Designing a minibinder for a bacterial NusG-like N-terminal domain-containing protein

Target sequence: MSTQNAGWYAVYTRSRHEKQVAAFLARQQIETYLPLRRAWSSRKDRKLTIDVPALPGYLFVRCTLFAETRALIKRASGVLHLVESAGRPAAIPAIQIESLRTALTHTFNAEGHPFLKVGDRVRVVRGPMVGVEGYLVRVAEARQRLVIAVDYVNQALSVEIDGSCVEPAH

Starting binder: QDIESLIDLLFLLMMILLQPGATIEDYERVLRVLEKEIAYFEAKNDPGYDKIIANLKEQAEILKKKIEEKKNQ

All structures and outcomes here are computed: a score of the modelled interface, rather than an experiment, settles each verdict.

Trial 1. The starting binder is the reference. What do the swaps I3V and M14H in its first helix do? Prediction: The calculation disfavors them. In the reference, Ile3 rests against target Ala103 and Thr107, and Met14 against target Phe60, Ile92 and Gln96. The variant has no reliable placement. Valine may be too short, or histidine too polar for this largely hydrophobic patch.

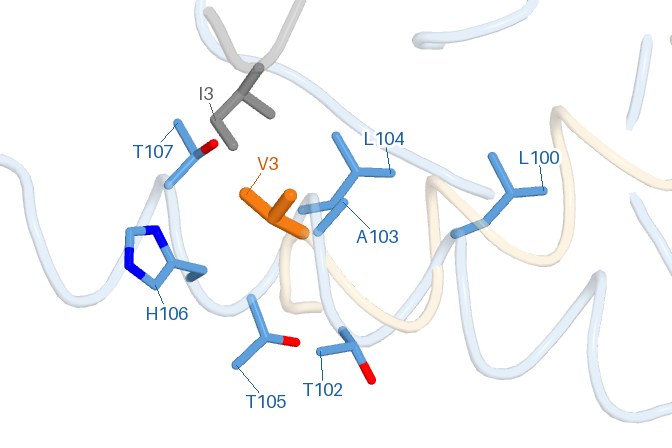
I3V near target Ala103 and Thr107, with the old side chain gray, the new one orange and target residues blue. Only one of the repeated predictions is pictured each time, with dashes for its possible hydrogen bonds; the text goes by what most predictions agree on, which may be fewer bonds.

Trial 2. How do Q1L, L13Y and I52L fare? Prediction: They bring a large loss. Binder Gln1 and Leu13 only graze target Arg126 and Gln96, respectively, while Ile52 in helix 3 meets target His106. The variant cannot be placed with confidence, and these few contacts do not explain why.

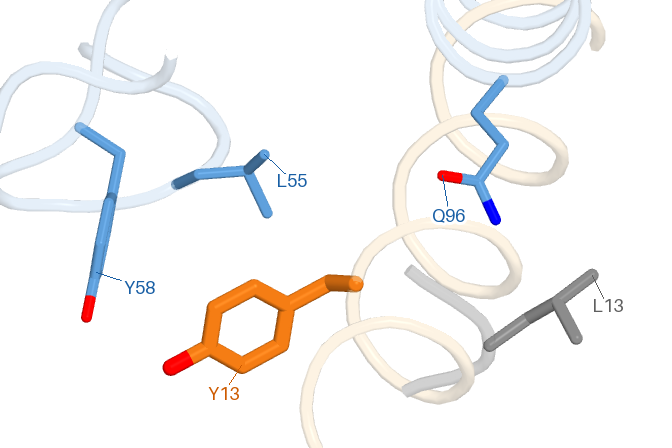
L13Y with target Leu55, Tyr58 and Gln96.

Trial 3. What follows from I3N and N55Q? Prediction: The pair is far superior by the score and becomes the reference. The binder shifts, and Asn3 keeps its contact with target Thr107 while hydrogen-bonding to the backbone of Ala103, His106 and Phe108. In helix 3, Asn55 touches only target Ile95, whereas the longer Gln55 also reaches Ser99 and hydrogen-bonds to Thr102. Both amides find polar partners, so either may contribute.

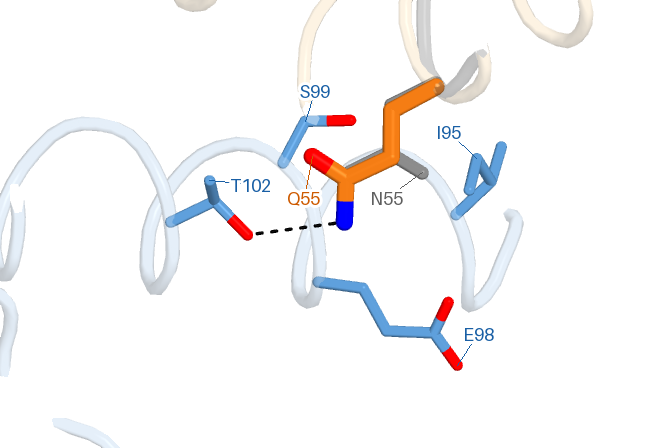
N55Q with target Ile95, Glu98, Ser99 and Thr102.

Trial 4. How do N3I and I52L compare? Prediction: The calculation finds little difference, and the reference stays. Ile3 gives up asparagine's hydrogen bonds and lies against target His106 and Thr107. Binder position 52 keeps target Thr102 but trades Phe108 for Ala103. As the pose moves, binder Leu18 gains target Ala90 and binder Tyr49 gains His106, perhaps offsetting the losses.

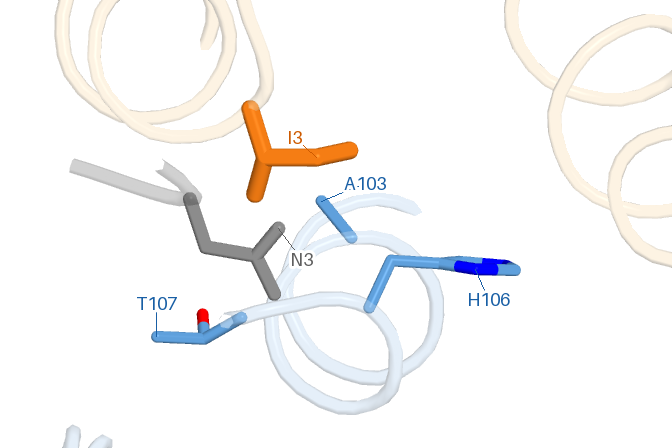
N3I with target Ala103, His106 and Thr107.

Trial 5. What about L12K with I52L? Prediction: The result is essentially a tie, so neither swap is kept. Binder position 12, in helix 1, has no lasting target contact as leucine or lysine. Leu52 again meets target Thr102 and Ala103, while binder Asn3 loses its bonds to the backbone of target Ala103 and Phe108.

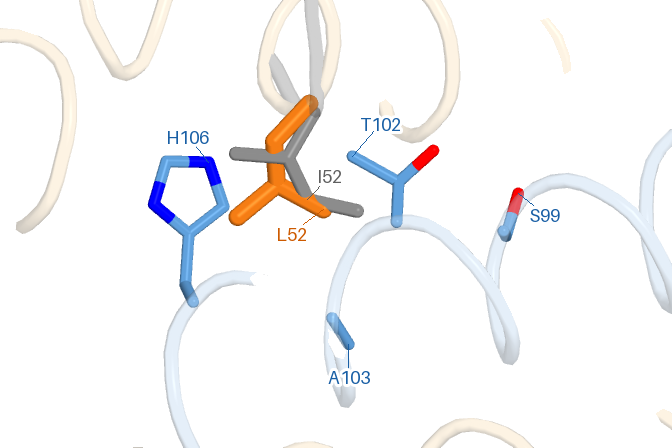
I52L with target Ser99, Thr102, Ala103 and His106.

Trial 6. What is the effect of E4N and L10Q in helix 1? Prediction: They are predicted to destabilize the complex greatly. In the reference, Glu4 forms a salt bridge with target Arg37, and Leu10 sits against target Ser99 and Leu100. The variant finds no dependable pose. Removing the charge or making a hydrophobic contact polar could each be costly.

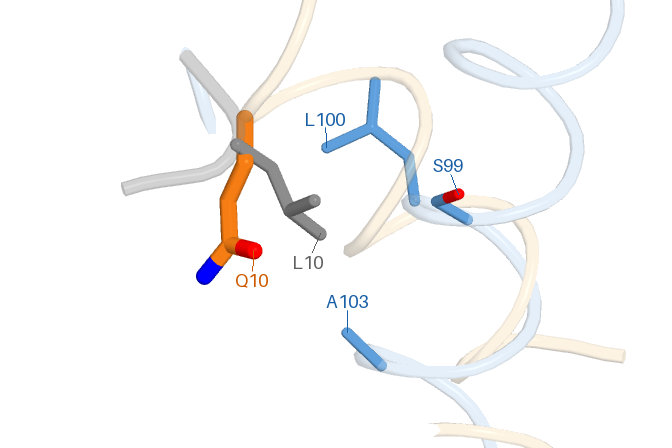
L10Q with target Ser99, Leu100 and Ala103.

Trial 7. How does N3I fare alongside I62F? Prediction: This pair is inferior by the score. Ile3 replaces the backbone hydrogen bonds with packing against target Ala103, His106 and Thr107. In helix 3, Ile62 skims target Pro93 and Ile95, while Phe62 settles against Pro93 in a shifted pose. Since N3I is tolerated in trial 4, suspicion falls on the bulky ring.

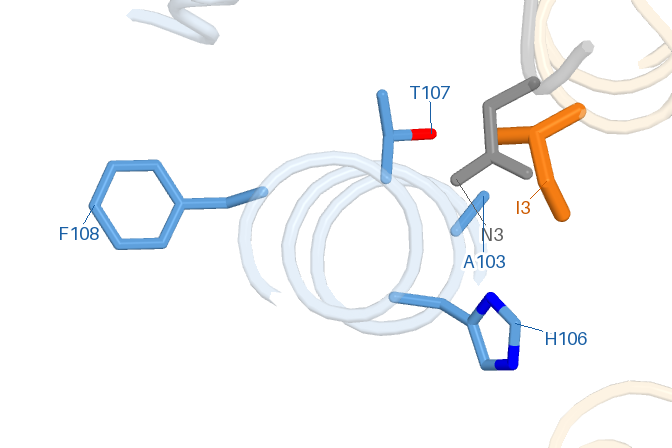
N3I with target Ala103, His106, Thr107 and Phe108.

Trial 8. What happens with I16M, I52L and I62F? Prediction: The calculation strongly disfavors them. Binder position 16, in helix 1, makes no steady target contact before or after, and position 62 loses its faint ones. Leu52 meets target Thr102 and Ala103 as in the ties, which points toward the other swaps, though the contacts reveal no clear cause.

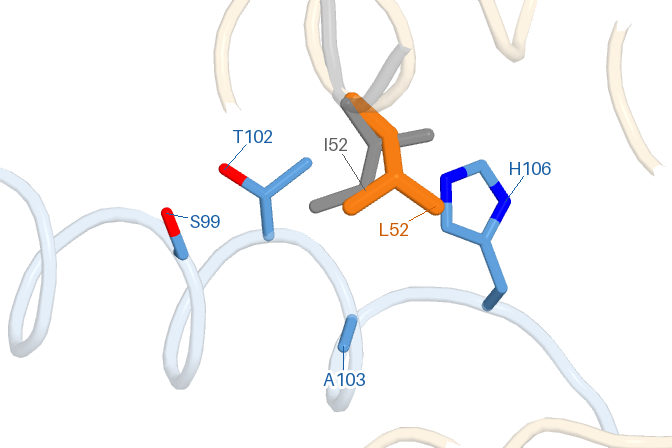
I52L beside target Ser99, Thr102, Ala103 and His106.

Trial 9. Where do E37R, Q55R and E58G lead? Prediction: A large loss results, with no trustworthy pose. In the reference, Glu37 in helix 2 touches target Ala110 and hydrogen-bonds to the backbone of Glu111. Binder Gln55 bonds to target Thr102, and both Gln55 and Glu58 contact target Ile95. Arginine may disrupt those bonds, and glycine removes a side chain while tending to loosen helices.

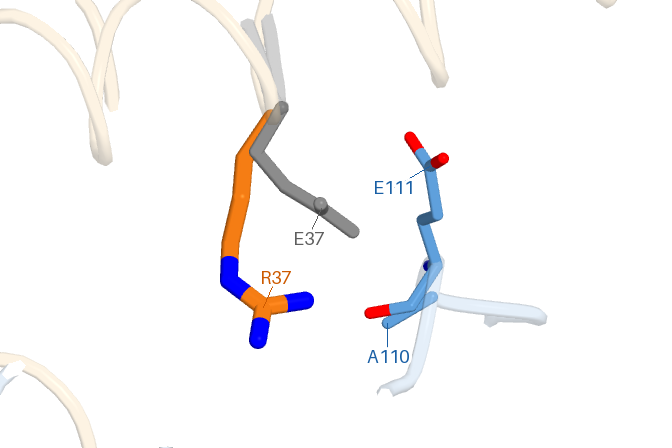
E37R with target Ala110 and Glu111.

Trial 10. What do N3I, L12K and I52L do together? Prediction: They yield a gain, and this design becomes the reference. Ile3 exchanges hydrogen bonds for packing against target His106 and Thr107, and Leu52 moves from target Phe108 to Ala103. Binder Leu18 and Tyr49 pick up target Ala90 and His106, respectively. Only L12K separates this design from trial 4, yet Lys12 has no steady target contact and brings no gain in trial 5. The benefit seems to depend on the combination, and the contacts leave it unexplained.

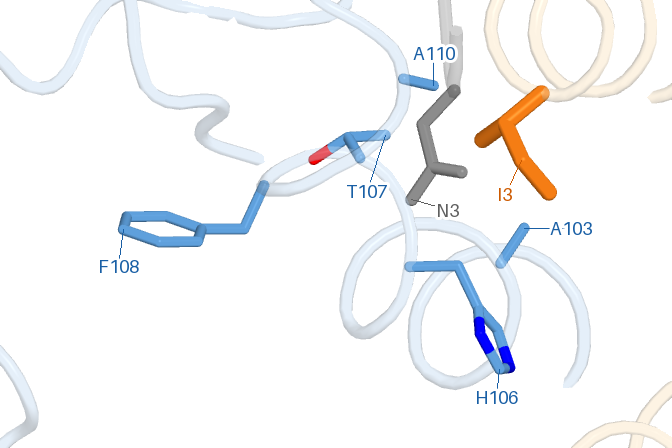
N3I with target Ala103, His106, Thr107, Phe108 and Ala110.

Trial 11. How do Q1K, I3H and F11I compare? Prediction: They are far inferior by the score. Binder position 1 stays clear of the target. His3 leaves target His106 and Thr107 for Pro114 and Phe115, and bonds to the Ala103 backbone. Phe11 lies against target Leu55 and Tyr58, whereas Ile11 meets Ala54 and Leu55. Binder Ile7 and Met14 also lose target Leu100 and Ile92, respectively. New salt bridges to target Arg37 apparently cannot repay this disturbed packing.

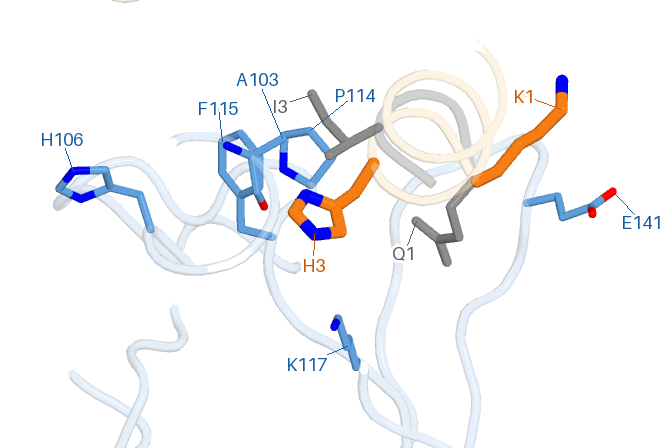
I3H and Q1K with target Ala103, His106, Pro114, Phe115, Lys117 and Glu141.

Trial 12. What comes of I16M with I62F? Prediction: The pair is predicted to destabilize the complex. Neither new side chain holds a target contact, whereas Ile62 brushes target Ile95. Binder Leu18 gains target Val83 and Ile92, but binder Ile7 loses Leu100. Any harm is probably indirect, perhaps through the binder's own packing.

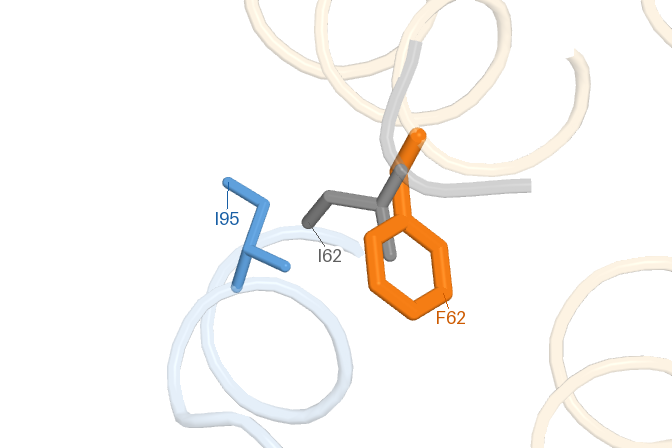
I62F with target Ile95.

Trial 13. What do Y49W, K51E and I62V in helix 3 do? Prediction: The calculation disfavors them by a wide margin. Binder positions 49 and 51 still meet target His106 and Thr102, respectively, but Val62 loses the light touch on Ile95, and binder Ile3 loses His106. The larger ring or the reversed charge may matter, though such modest contact changes hardly explain the drop.

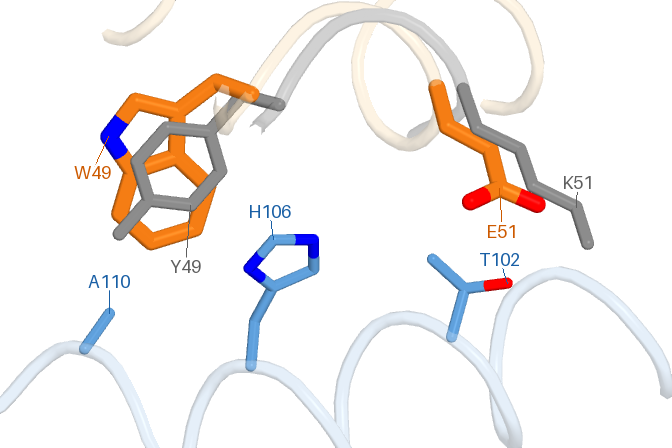
Y49W and K51E with target Thr102, His106 and Ala110.

Trial 14. How do L18I and Y49R fare? Prediction: They produce a loss. Like leucine, Ile18 touches target Ala90 and keeps a backbone hydrogen bond with target Ser85. Arg49 still meets target His106, but binder Ile3 again loses that residue. Tyrosine may fit beside the histidine better than either replacement, although neither is tested alone.

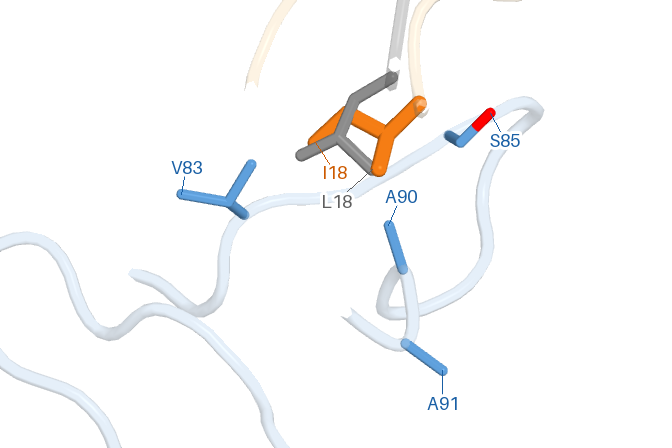
L18I with target Val83, Ser85, Ala90 and Ala91.

Trial 15. What is the effect of E4T, L10F and L52F? Prediction: They are predicted to destabilize the complex severely. Binder position 4 trades a glancing contact with target Arg37 for one with Glu111. Phe10 adds target Leu100 and Ala103 to Ser99, and Phe52 adds target Phe108 to Thr102 and Ala103. However, the pose moves: binder Ile3 leaves target His106 and Thr107, and binder Ile7 leaves Leu100. The rings may be too bulky despite their extra contacts.

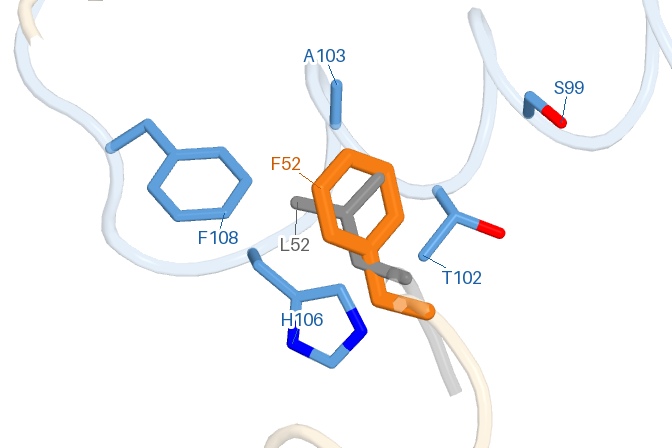
L52F with target Ser99, Thr102, Ala103, His106 and Phe108.

The best design comes from trial 10. It carries L12K, I52L and N55Q, with Ile3 restored, and is far superior to the start by the score, with a confidently modelled interface.

Final binder: QDIESLIDLLFKLMMILLQPGATIEDYERVLRVLEKEIAYFEAKNDPGYDKLIAQLKEQAEILKKKIEEKKNQ

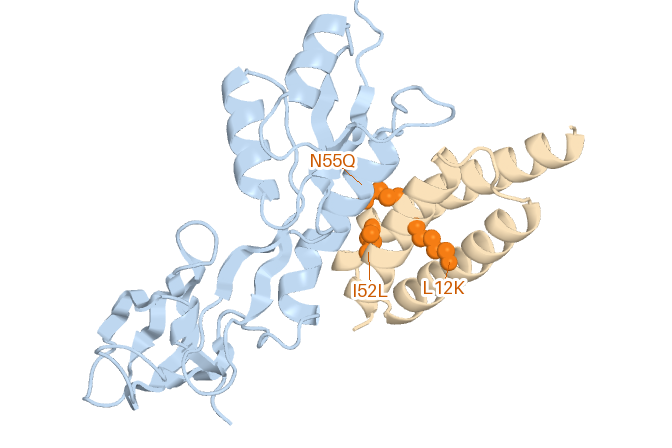
The final complex, with the target pale blue, the binder pale orange and side chains that differ from the start as orange spheres.

The predictions favor a hydrophobic face on binder helix 1: Ile7 against target Leu100, Ala103 and Leu104; Leu10 against Ser99; aromatic Phe11 against Leu55 and Tyr58; and flexible Met14 against Phe60, Ile92 and Gln96. Binder Leu18 extends this face to target Ala90. Binder position 3, near target His106 and Thr107, accepts isoleucine or asparagine, depending on the other swaps.

On binder helix 3, they favor glutamines at 55 and 59 that hydrogen-bond to target Thr102 and Ser99, respectively, and cover Ile95 along with binder Glu58. Binder Leu52 supplies a medium-sized aliphatic contact with target Thr102 and Ala103, and binder Tyr49 a ring beside His106.

The calculations lean against polar residues at binder positions 10 and 14, phenylalanine at 10, 52 or 62, and replacing Phe11 or Tyr49. These cautions come from combined swaps, and binder Ile7 and Gln59 are never varied, so the preferences remain inferences.